The target is the DUF3987 domain-containing protein of Flavonifractor plautii.

Target sequence: VRRILSDQGSGIIRLSPEADEVRKSYQAYIEKKLGNEWEFMRDWGGKLTGAVVRIAALMHAAECLGPPTDSPISAETMASATSLGEFFSGHAEAAYQLMGANESQADAKYILKRLSAVRLNRVTRSELTRLCRGKFGKAEDMTAALNILVERRYLQEVETDVGYNNRTQIAYFINPAMAGNDGNNGNDAA

Starting binder sequence: MRRRKVRIAQALAREFLDASPGGRLSASLTPEEDENGDRYLVVTARPTRPDPKPSEQVEIKIKLN

Co-folded model of the target and the binder:
Amino acid sequence: VRRILSDQGSGIIRLSPEADEVRKSYQAYIEKKLGNEWEFMRDWGGKLTGAVVRIAALMHAAECLGPPTDSPISAETMASATSLGEFFSGHAEAAYQLMGANESQADAKYILKRLSAVRLNRVTRSELTRLCRGKFGKAEDMTAALNILVERRYLQEVETDVGYNNRTQIAYFINPAMAGNDGNNGNDAA
Amino acid sequence: MRRRKVRIAQALAREFLDASPGGRLSASLTPEEDENGDRYLVVTARPTRPDPKPSEQVEIKIKLN
């Protein structure tokens, strides 16, 4: 396991064996989250355990009367640092959920702009994916934005009859009145 | 030494800022003195928005003496 460098650039602050077990358990816990509910914030979450260990080293150094390299980081100090990790995790979850919602609203405006340009009154998801290929790689990448458009009545979701390949497909009737207002605010950079 | 503890407090504040998701937390250092005359640096992480709840903040106090 990686040892933490001192704040003076000399010596190495070490974890006690007990603190290293706390760190290992925390790292395993975070890695599990990164594979599950934290996929959407993997870039941030992948750095968390390292930050928590560095915070533990700083807390340890603040408690020492002499050089912090003379004693190892205790399990208690490491555990206190993981509690700060949980604090940051709660804020990260809230922040990245808000970022996802804002991104979905911007994506919805992009889809409306593309639809206004082609003047269709009905479109399938496959056609939407093709129309919006410059921004979305897969149809499922549009789902949150399309849900916004349905909720705001710009689109009406319909299922086709048993159609191509004996599968129902999702299509959308496009509200003729939507040629209006917010789809035209100049948000073209996407 | 007192300078070492100030640098540690500054490093903690930096770590809080670097761990801040999307820049939504700020970090501050505030000197404090308790009733016994003991002096501290308090390193705080809190939301940047106004009126954060107490549960949305965390503090570490570093005793200077």

All structures and binding effects reported here are computed predictions, and none has been measured.

The first design changes the binder by E56→L. According to the prediction, it binds worse than the reference, which is the best design so far and at this point the starting one. Binder loop residue E56 forms a backbone hydrogen bond to target H91, whereas leucine only grazes target F87 and H91. Binder P21 also loses contact with H91. Since the lost bond involves the backbone, the side chain may act indirectly, by shifting the loop.

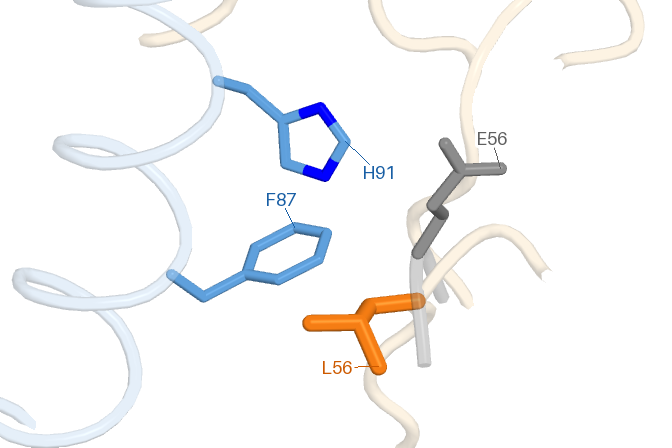
E56→L is shown with target F87 and H91, with the old side chain in gray, the new one in orange and target residues in blue. Only one of the repeated predictions is pictured each time, with dashes for its possible hydrogen bonds; the text follows the consensus of the predictions, so the two can differ.

E15→G, in the binder's first helix, likely gives a much poorer binder than the reference. E15 lies against target R54 and I55 and forms a salt bridge with R54; with glycine, no reliable complex is predicted. Glycine removes both the charge and the contact surface, and it tends to destabilize helices, so any of these effects could contribute.

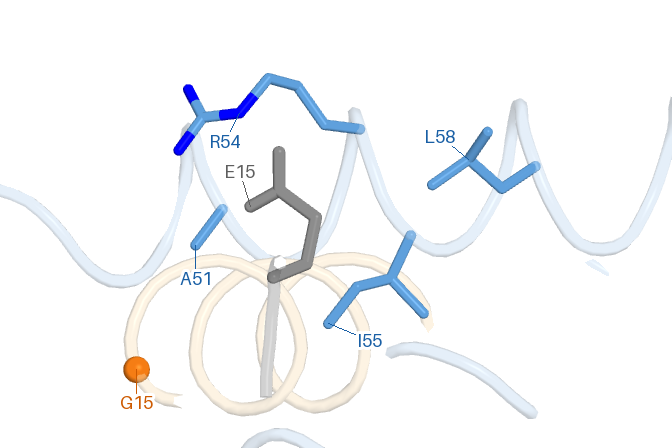
E15→G is overlaid on the reference pose, with target A51, R54, I55 and L58.

Versus the reference, R4→F/L25→K is predicted to bind far worse. In the reference, binder R4 hydrogen-bonds to the backbone of target A61 and C64, and L25, on the first strand, rests against target F88 and H91. The variant has no dependable placement on the target. Phenylalanine cannot donate side-chain hydrogen bonds and lysine brings a charge to an aromatic patch, but the two effects are not separated.

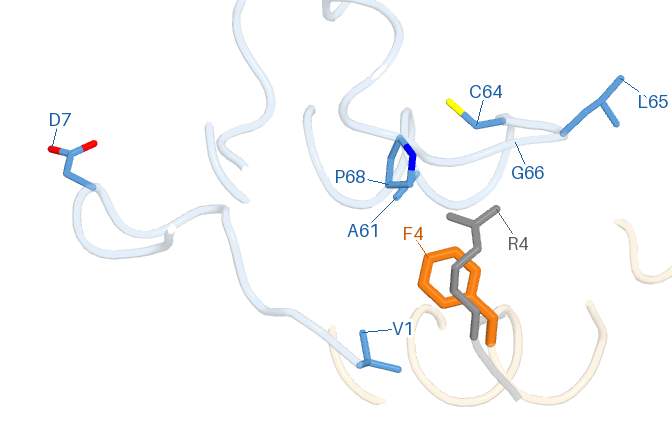
R4→F is shown with target V1, D7, A61, C64, L65, G66 and P68.

The F16→W/A45→V variant suffers a large loss of predicted affinity. Binder F16 extends from the first helix into a hydrophobic patch of target I55, L84 and F88, while A45, on the second strand, only brushes target F87. The variant's binding mode is uncertain. Both changes add bulk in the same region, which suggests crowding by either or both.

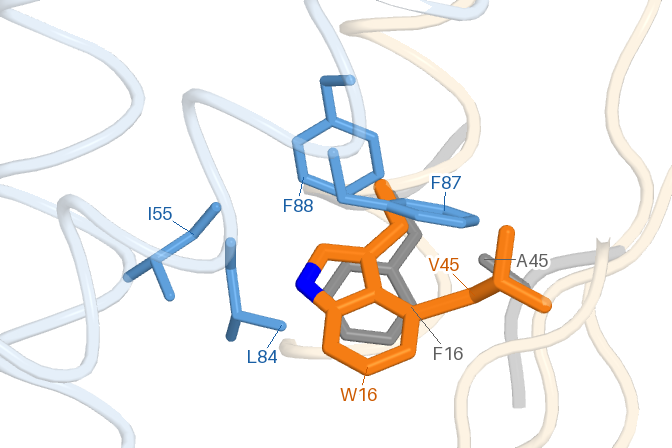
F16→W/A45→V is shown with target I55, L84, F87 and F88.

In modelled binding, the P21→A/P54→L variant is improved. Both changes replace loop prolines in the binder. P21 contacts target W44, H91, A92, A95 and Y96, of which alanine retains W44, A92 and Y96. P54 has no persistent contact, whereas leucine reaches target G90 and H91. Binder S55 now meets target F87 and takes over from E56 the backbone hydrogen bond to H91. The loops may settle better without the prolines, although neither change can be credited alone. Both are carried into the new reference.

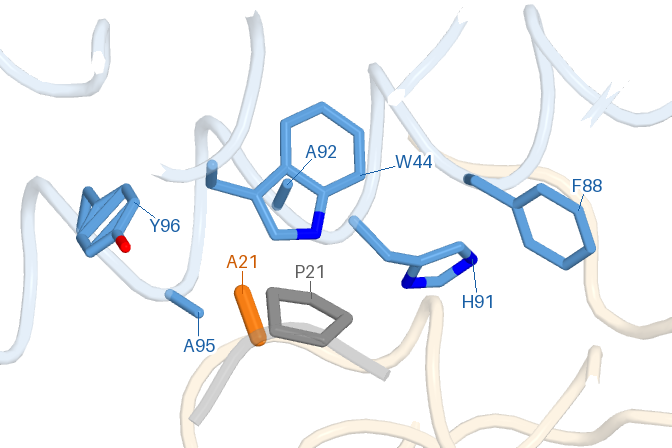
P21→A is shown with target W44, F88, H91, A92, A95 and Y96.

According to the prediction, the L12→I variant binds about as well as the reference. In the binder's first helix, L12 touches target I55 and L58, and isoleucine keeps only L58. A differently branched hydrophobic side chain appears sufficient here. The change is not retained.

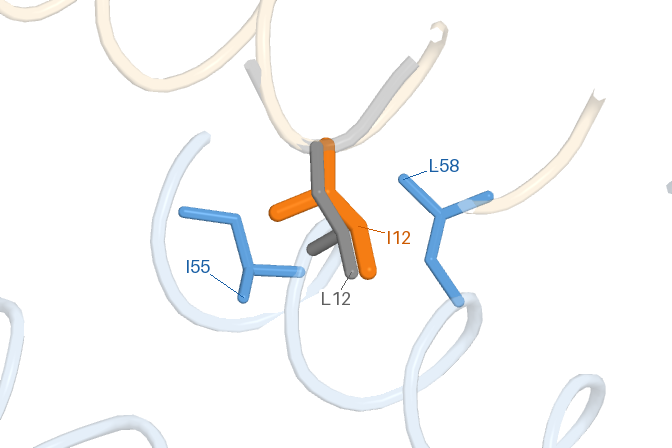
L12→I is shown with target I55 and L58.

L12→Q/L25→A is likely a far poorer binder than the reference. Binder L12 covers target I55 and L58, and L25 now lies against target F87, F88 and H91. The variant cannot be placed with confidence. A polar amide on a greasy surface and a shortened side chain at the aromatic patch are both plausible causes.

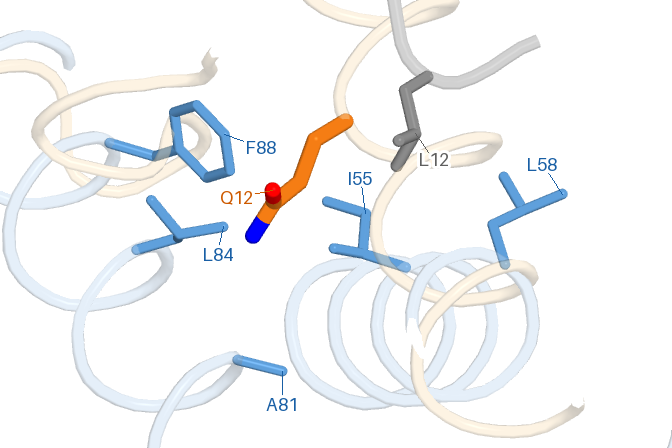
L12→Q is overlaid on the reference pose, with target I55, L58, A81, L84 and F88.

Versus the reference, A19→L is predicted to bind better. At the end of the binder's first helix, A19 touches target F88 and forms a backbone hydrogen bond to target W44. Leucine preserves these interactions and adds side-chain contact with target W44, L48 and A51, apparently filling a hydrophobic hollow that alanine leaves open. Binder D18 gains a backbone hydrogen bond to target K47 and binder A45 meets target F88, while binder L54 loses target G90. A19→L joins P21→A/P54→L in the reference.

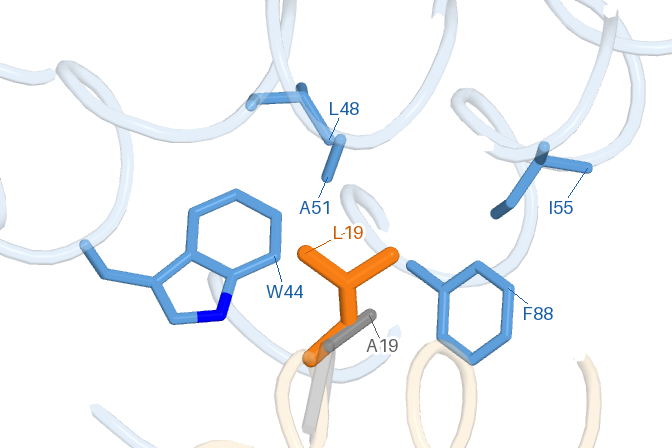
A19→L is shown with target W44, L48, A51, I55 and F88.

The R4→S/F16→W variant loses much of its predicted affinity. Binder R4 bonds to the backbone of target A61 and C64, and F16 sits among target I55, L84 and F88; the variant yields no credible complex. Tryptophan at position 16 has now failed alongside two different changes. This suggests that its ring is too large for the site, although it is not tested alone.

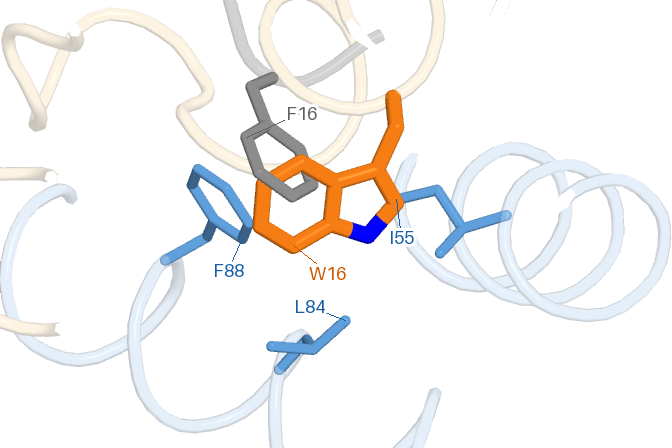
F16→W is overlaid on the reference pose, with target I55, L84 and F88.

In computed binding, the S55→E variant is essentially unchanged. Like serine, glutamate in this binder loop contacts target F87 and forms a backbone hydrogen bond to target H91. A main-chain bond need not depend on the side chain, which may explain the tolerance. The reference keeps S55.

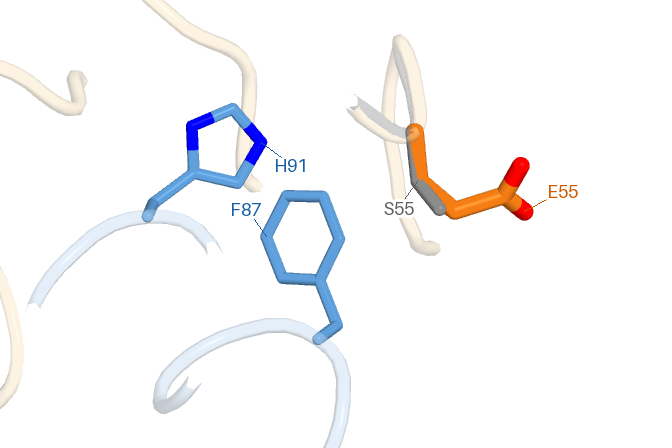
S55→E is shown with target F87 and H91.

According to the prediction, the D18→E variant binds no differently from the reference. The backbone hydrogen bond between binder D18 and target K47 disappears, and glutamate makes no lasting contact. That bond therefore seems to contribute little. D18 stays.

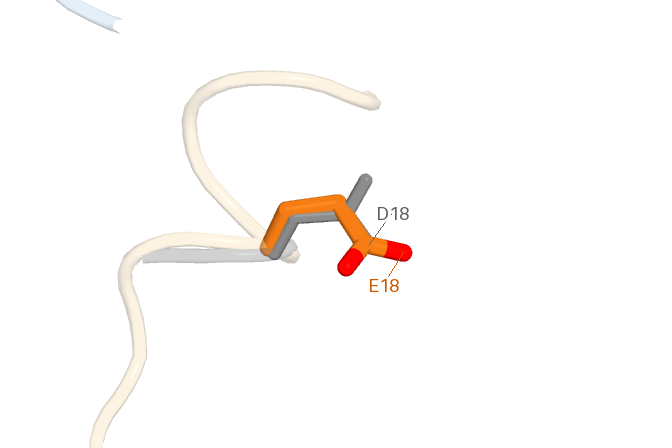
D18→E is shown, with no target residue near enough to be drawn.

R24→S/I60→V is likely on par with the reference. Binder loop residue R24 leans on target A95, whereas serine only skims target H91 and A95. On the third strand, binder I60 touches target M59 and L84, and valine retains M59. These positions appear to tolerate some trimming, at least in combination. Neither change is kept.

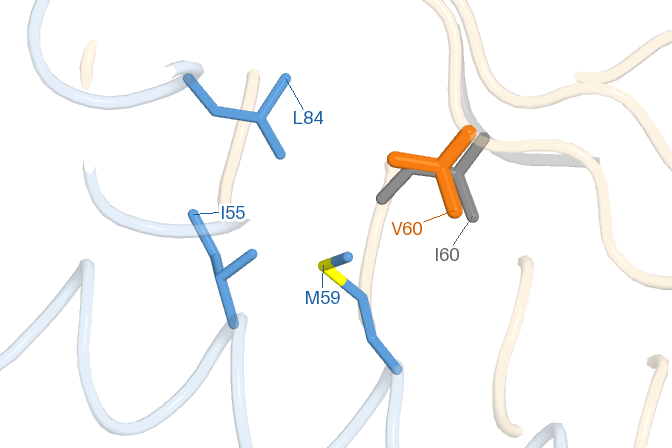
I60→V is shown with target I55, M59 and L84.

Versus the reference, L12→V is expected to bind about equally well. As with isoleucine, binder position 12 keeps target L58 and gives up target I55. Elsewhere, binder K5 gains a hydrogen bond to the backbone of target A62, and binder V58 reaches target F88. These gains may offset the smaller side chain, or the I55 contact may simply be dispensable. The reference keeps L12.

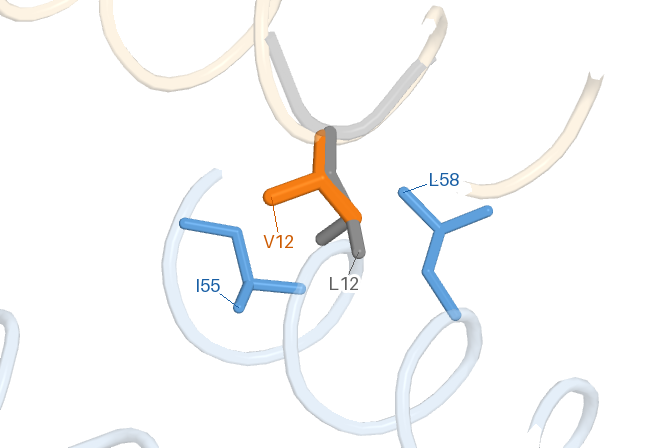
L12→V is shown with target I55 and L58.

The K5→L/L12→N variant shows a steep drop in predicted affinity. In the reference, binder K5 is only marginally in contact with target A62, while L12 lies on target I55 and L58. No trustworthy bound arrangement emerges for the variant. Both designs with an amide at position 12 fare badly, while isoleucine and valine are tolerated. This points to a need for a nonpolar side chain, though each amide comes with a second change.

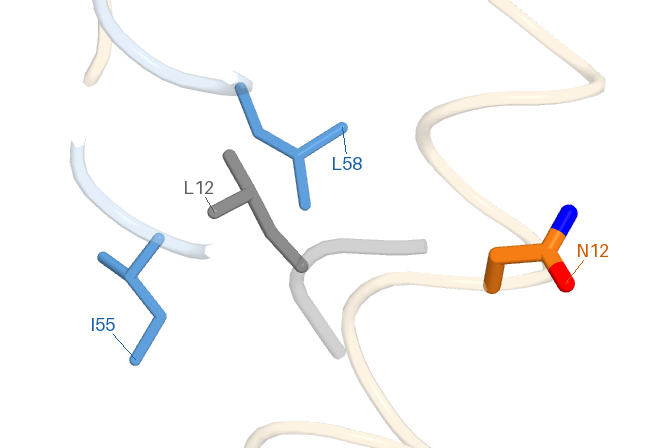
L12→N is overlaid on the reference pose, with target I55 and L58.

In predicted binding, the R4→T variant is about unchanged. Threonine gives up the hydrogen bonds from binder R4 to the backbone of target A61 and C64 and forms no stable contact in their place. These bonds thus appear dispensable. By inference, L25→K and F16→W are the likelier causes of the earlier losses with R4→F and R4→S, although phenylalanine or serine could behave differently from threonine. R4 is retained.

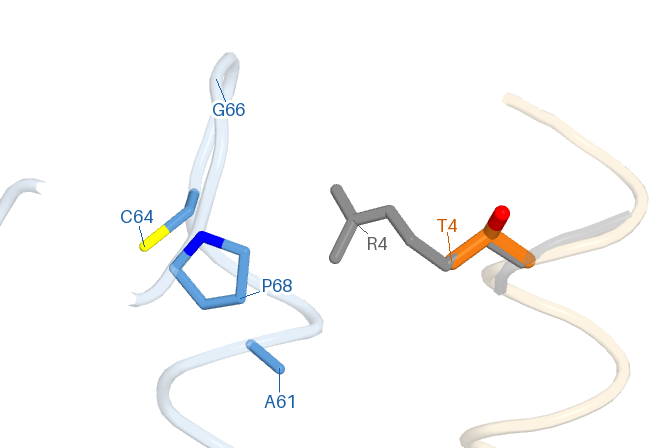
R4→T is shown with target A61, C64, G66 and P68.

According to the prediction, the L25→F variant binds far worse than the reference. Phenylalanine at binder position 25 touches the same target residues as leucine: F87, F88 and H91. Binder R49 gains contact with target L98, while binder D18 loses its bond to target K47 and binder A21 separates from target A92. These modest shifts do not readily explain so large a loss. The rigid ring may fit poorly among the target's aromatic side chains.

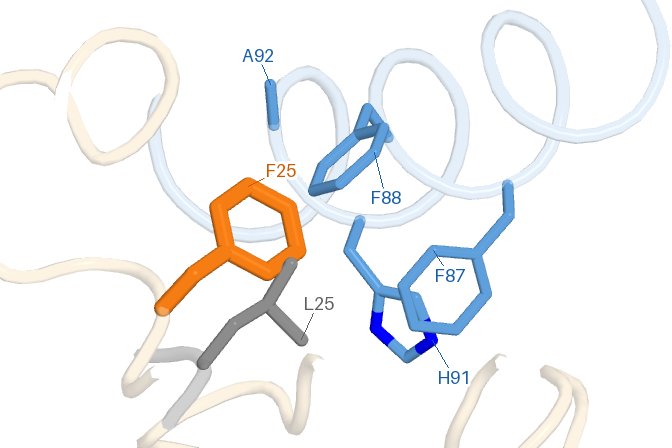
L25→F is shown with target F87, F88, H91 and A92.

I8→F/P47→R is likely a poorer binder than the reference. In the binder's first helix, I8 contacts target L58, A61 and A62, and phenylalanine loses L58. On the second strand, arginine keeps the contact of binder P47 with target H91 and adds a hydrogen bond to it. Binder L12 gains target M59, but binder R4 loses its bonds to target A61 and C64, as does D18 its bond to target K47. Those bonds seem dispensable in other designs, so poorer seating of the helix is a more plausible cause, though neither change is isolated.

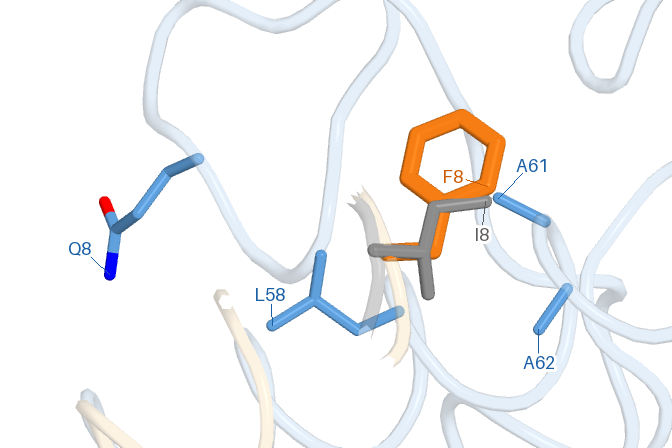
I8→F is shown with target Q8, L58, A61 and A62.

The R24→V variant roughly keeps its predicted affinity. Valine in this binder loop touches target A95 just as arginine does. Together with the serine result, this suggests that the position needs neither length nor positive charge. The change is not carried forward.

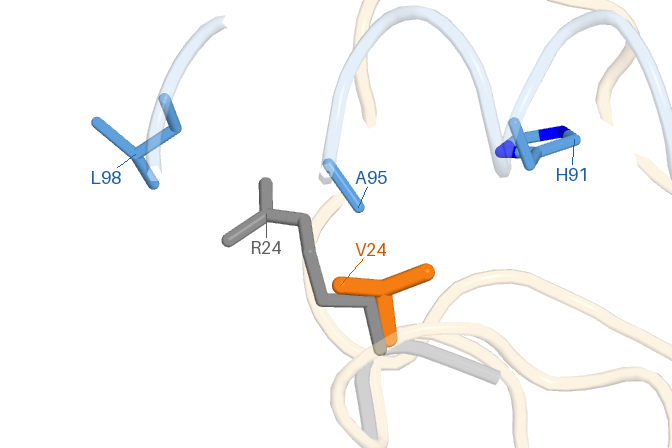
R24→V is shown with target H91, A95 and L98.

The best design overall carries A19→L/P21→A/P54→L. It is predicted to bind far better than the starting design, and its modelled interface is confident.

Final binder sequence: MRRRKVRIAQALAREFLDLSAGGRLSASLTPEEDENGDRYLVVTARPTRPDPKLSEQVEIKIKLN

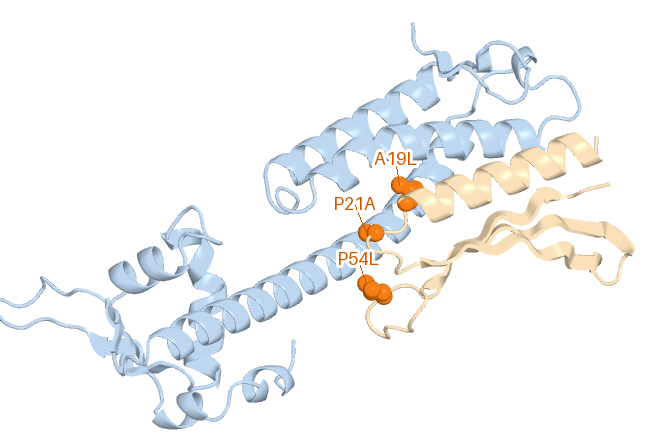
The final complex is shown with the target in pale blue, the binder in pale orange and the side chains that differ from the start as orange spheres.

The predictions favor a binder that covers the target's hydrophobic helical surface with closely fitting nonpolar side chains. On the binder's first helix, they favor leucine over alanine at 19, against target W44, L48, A51 and F88, and glutamate over glycine at 15, paired with target R54. Position 12 accepts leucine, isoleucine or valine against target L58. Less directly, the results support phenylalanine at 16, among target I55, L84 and F88, and isoleucine at 8. On the strands and loops, they favor leucine at 25 against target F87, F88 and H91, alanine at 21 together with leucine at 54, and a backbone hydrogen bond to target H91.

Binder positions 4, 18, 24, 55 and 60 tolerate certain substitutions without predicted gain. The predictions disfavor glycine at 15, phenylalanine at 25 and, in the starting design, leucine at 56. On the evidence of paired changes only, they also argue against amides at 12, tryptophan at 16, lysine or alanine at 25, and phenylalanine at 8 combined with arginine at 47. Added bulk is favored where the target appears to leave room, as at 19, and disfavored where the fit already seems close, as at 25.